A site built mostly from beta strands poses an awkward chemical problem. Greasy, polar and charged side chains lie close together, so a binder has to cover the first kind without stranding the others away from water or a partner. The target here, a lipid/polyisoprenoid-binding YceI-like domain-containing protein from Bacteroidota, offered such a surface to a helical minibinder of 71 residues.

Target sequence: MTTFNIQTESSTVNWTGKKVLGLHTGTIQIKNGFLSFENDEIIDGEIHIDMTSIVITDISDKSIYKEFFDHLNHDDFFSVDQFKTASLKINNGRKENMHYIISGDLTIKNITQPIHFTATVEIFSDFLHALGEIKIDRTLYNIRYGSGKFIPNLGDKLIYDEFVLQFKLVGQR

Starting binder: QLTYEEMEALFKILREKLEEYHAMSPEEQAEKRALYDALVDADFALMLRYNRQVTADMEAEEEGGEGASSQ

The two are predicted to dock like this:
């Protein structure tokens, strides 16, 4: 069993959220995490996300930034004051060449849901680089603001239920 | 446009440079941190290009198979 600890200062997570008339992008920081391998397969892992670290990268107007930032942190969205950490428990990852097919349990706002995604993993010396994309349906975590599933007649105020995380992780054993 | 063979050659070069950096003293690493950051960025960019090519090839293979089986 080989365990790589996530080097948070060298790792990035970018998020993208869409609405009918555009999108927004930003970053969020990893608090800590690890991935454990046995026989070239992922057998265990945990990734803890600092929900208080949300940054919006595509809004330069300070007033508009603050309005959207406050919205993301609000109780009808991420409720960051109450739920400061999101967590991914990785249950397993099967290797196909450089790709891993990963199954895990994602917890946001104290609600846990299964997720499945792929990652490309490169291991060299004592280091690991992992690259991937995760699509998350926010409504599964009771984040229903602007959702067409739960609010009728939103028109151009509709916010897509799916948001996308793109991750670049550096790990060290 | 890079071939898989060309991408594999570039991965080898980037890995060698990253391993050279990790073998440096802490003083040299601090001095060359900007080079390290660029190598890491380049490696992830190559991984992303590789992923996109693999995904595109898989989708073309699936569409070709589905098209051949359409009634």
């Amino acid at each position: 069993m080989t365990t790589f600890n996530i080097q948070t200062e060298s790792s990035t997570v970018n998020w993208t959220g869409k609405k009918v008339l555009g999108l927004h992008t930003g970053t969020i920081q990893i608090k800590n995490g690890f991935l454990s391998f046995e026989n070239d397969e992922i057998i265990d892992g945990e990734i803890h996300i600092d929900m208080t670290s949300i940054v919006i990268t595509d809004i330069s107007d300070k007033s508009i930034y603050k309005e959207f930032f406050d919205h993301l942190n609000h109780d009808d969205f991420f409720s960051v004051d109450q739920f400061k950490t999101a967590s991914l428990k990785i249950n397993n990852g099967r290797k196909e060449n450089m790709h891993y097919i990963i199954s895990g349990d994602l917890t946001i706002k104290n609600i846990t849901q299964p997720i499945h995604f792929t990652a490309t993993v490169e291991i060299f010396s004592d280091f690991l680089h992992a690259l991937g994309e995760i699509k998350i349906d926010r409504t599964l975590y009771n984040i229903r603001y602007g959702s067409g599933k739960f609010i009728p007649n939103l028109g151009d105020k509709l916010i897509y239920d799916e948001f996308v995380l793109q991750f670049k992780l550096v790990g060290q054993r | 446009q890079l071939t898989y063979e060309e991408m594999e050659a570039l991965f080898k070069i980037l890995r060698e440079k990253l391993e050279e950096y990790h073998a440096m003293s802490p003083e040299e690493q601090a001095e060359k941190r900007a080079l390290y950051d660029a190598l890491v960025d380049a490696d992830f960019a190559l991984m992303l290009r590789y992923n996109r090519q693999v995904t595109a090839d898989m989708e073309a293979e699936e569409e070709g198979g589905e098209g051949a089986s359409s009634q």

All structures were computed, and every effect on binding was inferred from those modelled complexes rather than measured.

The first trial tried M47V, in the binder's second helix, and predicted binding dropped. M47 had rested against the target's T120, E122, H129 and L131, whereas the valine variant could not be placed with confidence. Valine is shorter and branches next to the backbone, so it probably lacked methionine's reach. The starting binder remained the working design.

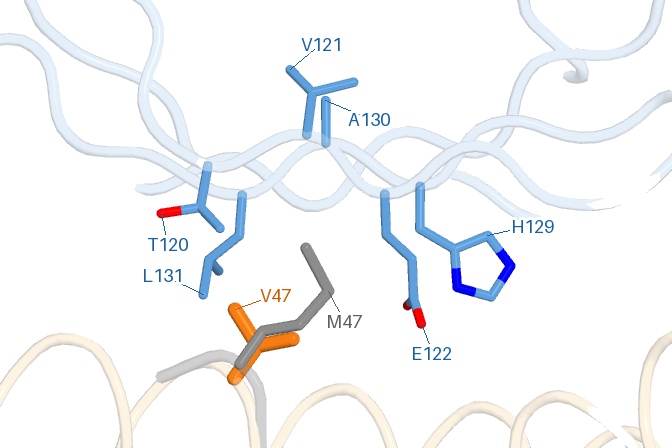
M47V, with the variant laid onto the earlier pose, shows the old side chain in gray, the new one in orange, and target residues including T120, E122, H129 and L131 in blue. The close-ups each come from a single predicted structure, whose polar contacts are dashed; some don't hold up in repeat predictions, and the text doesn't count them.

With F44V, the binder was expected to bind far less tightly. F44, about a turn away on the same helix, had spread over the target's H129, L131, K168, L169 and V170. Valine offers much less surface than a phenyl ring, and no reliable binding geometry emerged for it.

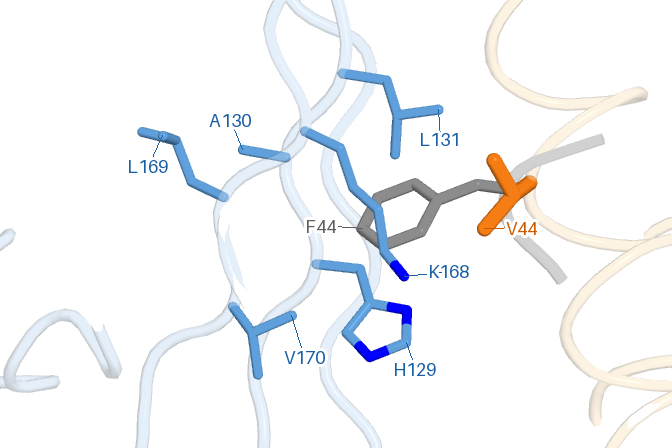
F44V beside the target's H129, L131, K168, L169 and V170.

Once F44R was introduced instead, the modelled interaction weakened sharply, again without a dependable pose. Arginine has ample length, but it would bring a positive charge to the target's hydrophobic L131 and V170 and near its positive K168, plausibly a poor match.

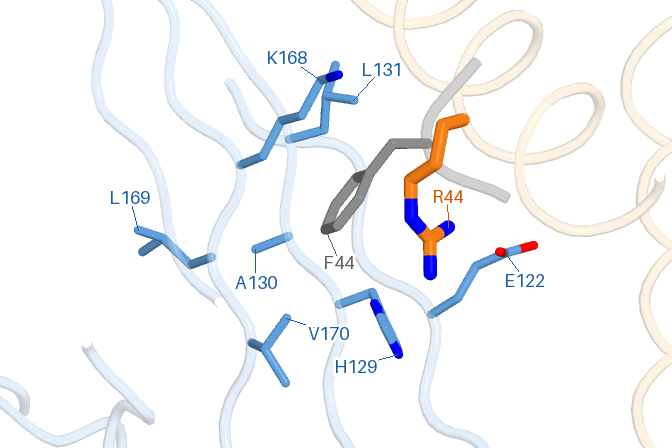
F44R among target residues including E122, H129, L131 and K168.

The next trial tried F44I, and computed binding fell steeply. Isoleucine kept the position hydrophobic, yet the binder's placement was still uncertain. Together, these substitutions suggested that the patch needed the broad, flat shape of a ring as well as its greasiness. F44 stayed.

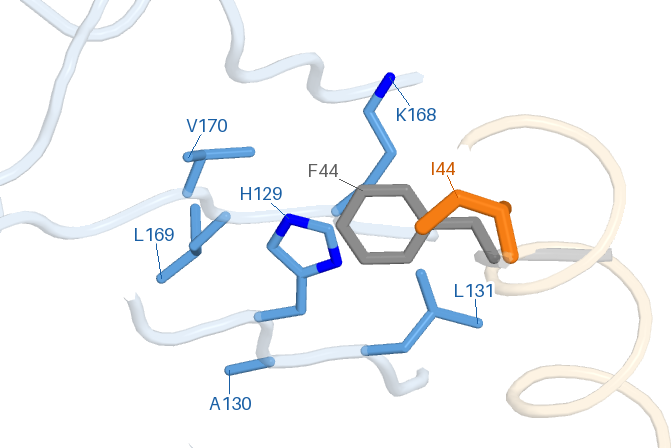
F44I next to the target's H129, L131 and K168 through V170.

With R33N, also in the second helix, the binder was predicted to hold less tightly. R33 had only grazed the target's E9 and S10, and the variant had no trustworthy pose. Such marginal contacts did not readily explain the loss, and arginine was retained.

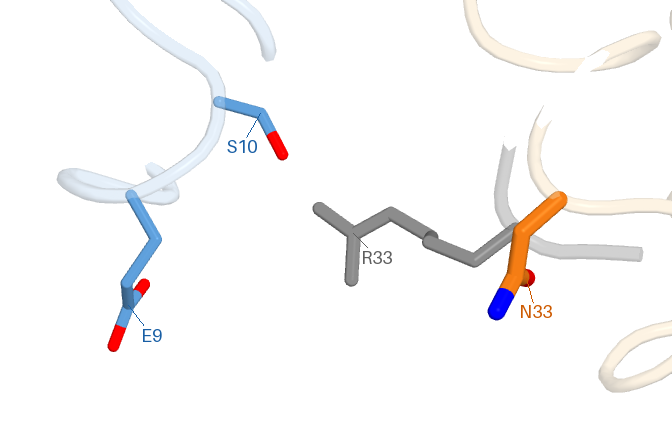
R33N with the target's E9 and S10.

Once E19K was made in the first helix, the predicted interaction strengthened. E19 had just brushed the target's F124 and S125, while lysine settled against S125. Elsewhere, the binder's D43 no longer sat close to the target's similarly charged E122. Either the added packing or the eased repulsion may have helped, and K19 entered the working design.

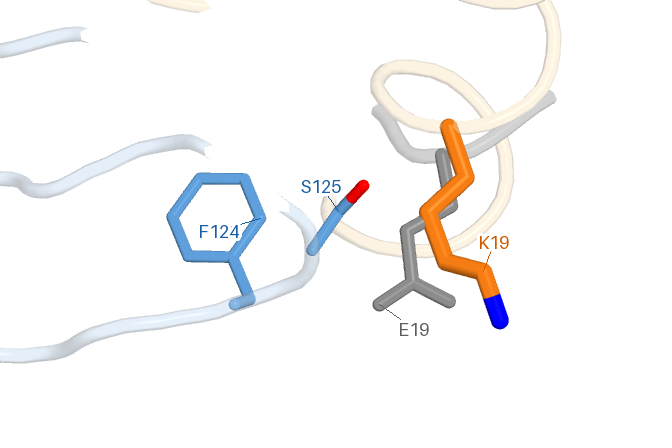
E19K alongside the target's F124 and S125.

Trying H22N, a turn further along, sent modelled binding sharply down. H22 had leaned on the target's F127, but the asparagine variant yielded no convincing complex. An amide can mimic some of histidine's hydrogen bonding, though it probably could not replace the contact between rings. The edit was dropped.

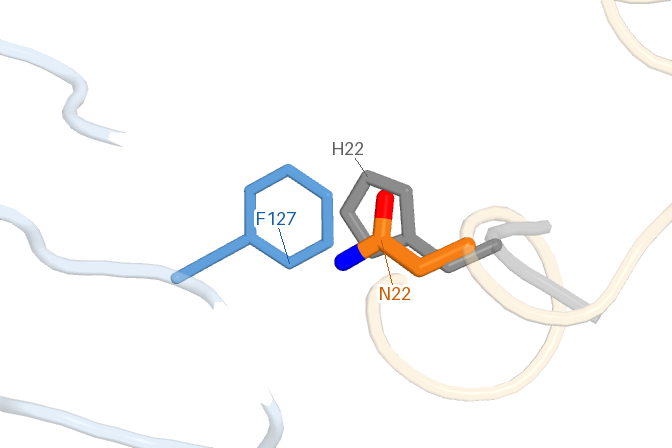
H22N near the target's F127, with the variant laid onto the earlier pose.

With H22Y, the binder was expected to bind more tightly. Tyrosine kept the contact with the target's F127, reached F124 and hydrogen-bonded to H129, a natural fit for an aromatic ring with a polar tip. The pose also shifted: the binder's F11 met the target's M98 and E122, and L18 met its H129, while the binder's D43, F44 and M47 each gave up some packing. The benefit may therefore have reflected the whole rearrangement. Y22 was carried forward with K19.

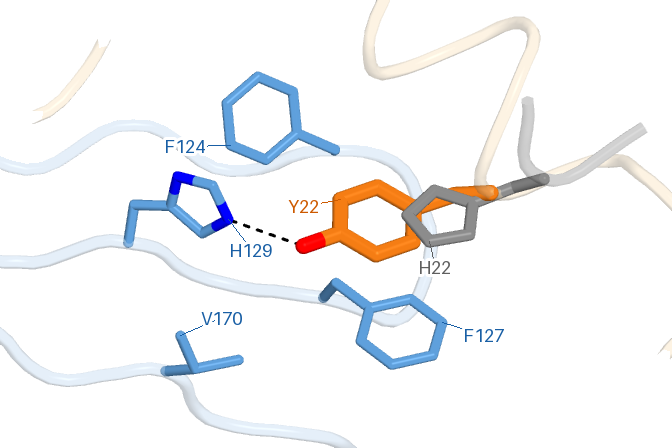
H22Y with the target's F124, F127, H129 and V170, the old binder laid onto the new pose.

Once Y50F was introduced in the second helix, the computed interaction persisted almost unaltered. Both rings lay against the target's M98 and T120, which suggested that the hydroxyl contributed little here. The working design kept Y50.

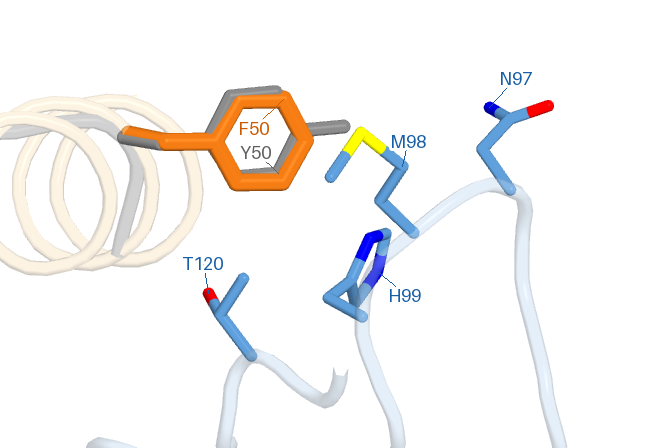
Y50F beside the target's N97, M98, H99 and T120.

Another trial tried M47S, and predicted binding plunged. In the working design, M47 covered the target's T120, H129, A130 and L131; with serine, the binder could not be positioned reliably. As with valine, the likely problem was the loss of a long, flexible, nonpolar side chain, so methionine stayed.

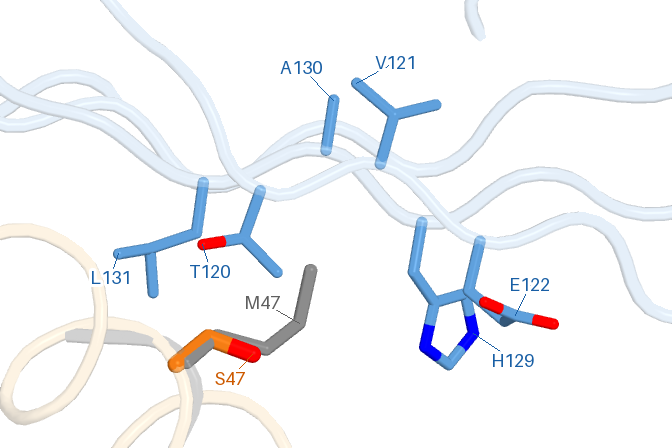
M47S facing the target's T120 through E122 and H129 through L131.

With N51L, the binder was expected to bind about as tightly as before. N51 had hydrogen-bonded to the target's T118 and T120, whereas leucine nestled against T118, A119, L131, G132 and E133. Meanwhile, the binder's R52 lost its packing against the target's E133, and the binder's T55 and M58 lost contacts with T118. Gains and losses apparently cancelled, and N51 was kept.

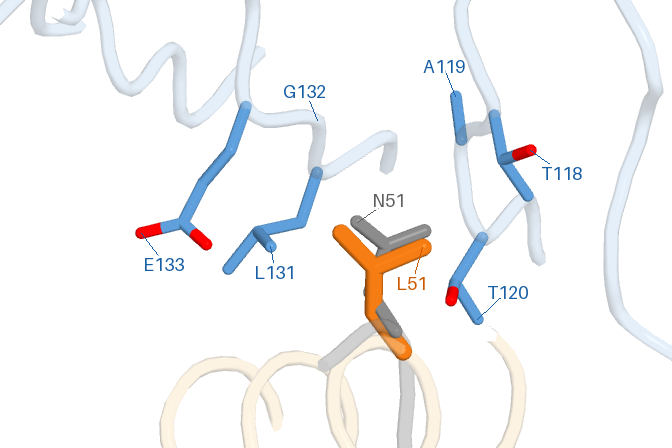
N51L near the target's T118 through T120 and L131 through E133.

Once L18M was made in the first helix, the modelled interaction weakened greatly. Methionine touched the target's F124 and H129, just as leucine had. However, the binder's Y22 lost its hydrogen bond to H129, and its L48 and R52 lost packing against the target's Q166 and E133, respectively. Leucine's branched shape may have helped seat the wider interface, and it was retained.

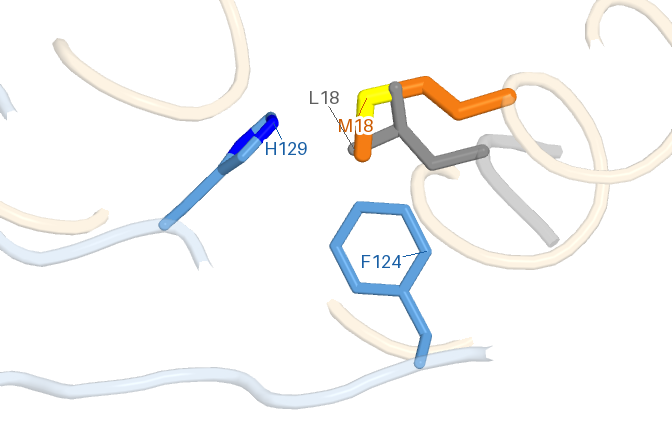
L18M against the target's F124 and H129.

When D43H was tried in the second helix, predicted binding rose. D43 had hydrogen-bonded to the target's H129 but, in the working design, was again close to the negative E122. Histidine kept the bond to H129, formed one to E122, and lay against both residues and F124. Turning a likely repulsion into a hydrogen bond offered a plausible explanation. The binder's F44 and M47 also reached the target's L169 and V121, although its F11 and R15 stopped packing against E122. H43 joined the working design.

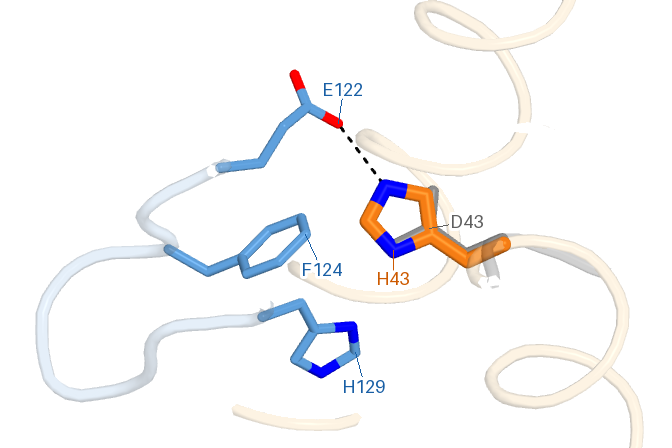
D43H with the target's E122, F124 and H129.

With L48F, the binder was predicted to bind far less tightly. L48, in the second helix, had touched the target's L131, E133 and Q166, but the larger ring retained only L131. Hydrogen bonds from the binder's Y22 to the target's H129 and from H43 to its E122 also vanished. Phenylalanine may have been too bulky or rigid to fit without disturbing the rest, so leucine stayed.

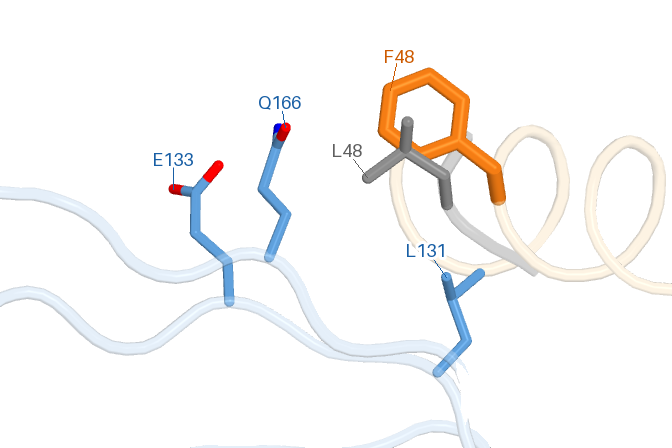
L48F beside the target's L131, E133 and Q166.

Once R52I was introduced a turn further on, the computed interaction became much weaker. R52 had lain along the target's E133 and formed a salt bridge with it, while isoleucine made no consistent contact. The binder's V40 and F44 gained some packing, but its L18, Y22 and H43 lost contacts around the target's H129 and F124. The charge pair probably helped anchor the helix, and R52 was kept.

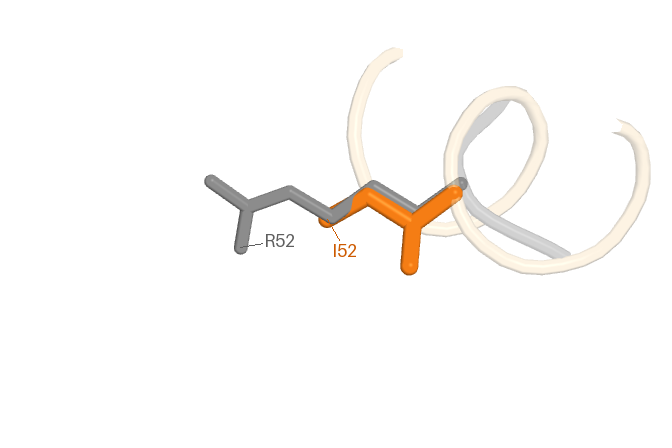
R52I, with the old binder laid onto the new pose and no target residue close enough to be drawn.

Y22S was then tried, and modelled binding dropped. Serine still touched the target's F127 and found a hydrogen bond to S125, but it gave up tyrosine's contacts with F124 and H129 as packing shifted elsewhere. Like asparagine earlier, a small polar side chain seemed unable to stand in for a ring, and the edit was not adopted.

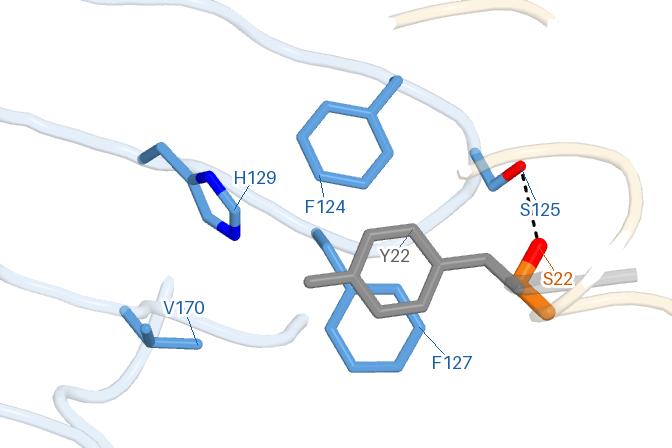
Y22S among the target's F124, S125, F127, H129 and V170.

The best design overall combined E19K, H22Y and D43H. It was predicted to bind far better than the starting binder, with a confidently modelled interface.

Final binder: QLTYEEMEALFKILREKLKEYYAMSPEEQAEKRALYDALVDAHFALMLRYNRQVTADMEAEEEGGEGASSQ

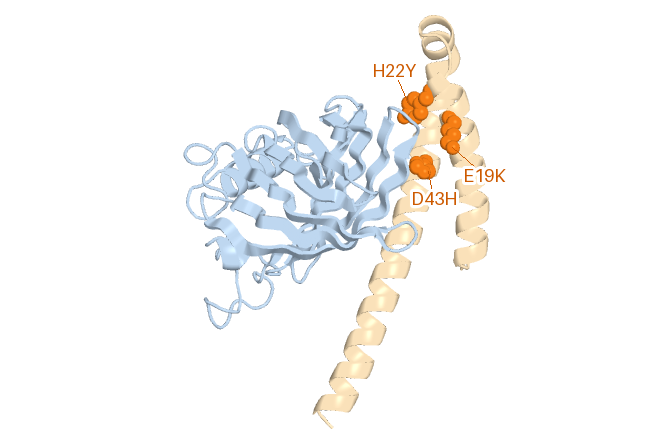
The whole final complex, with the target in pale blue, the binder in pale orange, and the side chains changed by E19K, H22Y and D43H as orange spheres.

The predictions favored a binder whose second helix laid a nonpolar core around the target's H129 and L131: a flat phenylalanine at position 44, a long methionine at 47 and a leucine at 48. On the first helix, they favored leucine at 18 and tyrosine at 22 against the aromatic patch of the target's F124, F127 and H129, with lysine over glutamate at 19. The target's acidic residues were best met by complementary partners, with the binder's H43 and R15 at E122 and its R52 at E133.

Binder positions 50 and 51 were more forgiving, accepting phenylalanine and leucine without predicted gain. The things to avoid were an acid facing the target's E122, shorter side chains at binder position 47, removal of the ring at 22 or 44, a ring at 48, methionine at 18, and loss of the arginine at 52 or, for less clear reasons, at 33.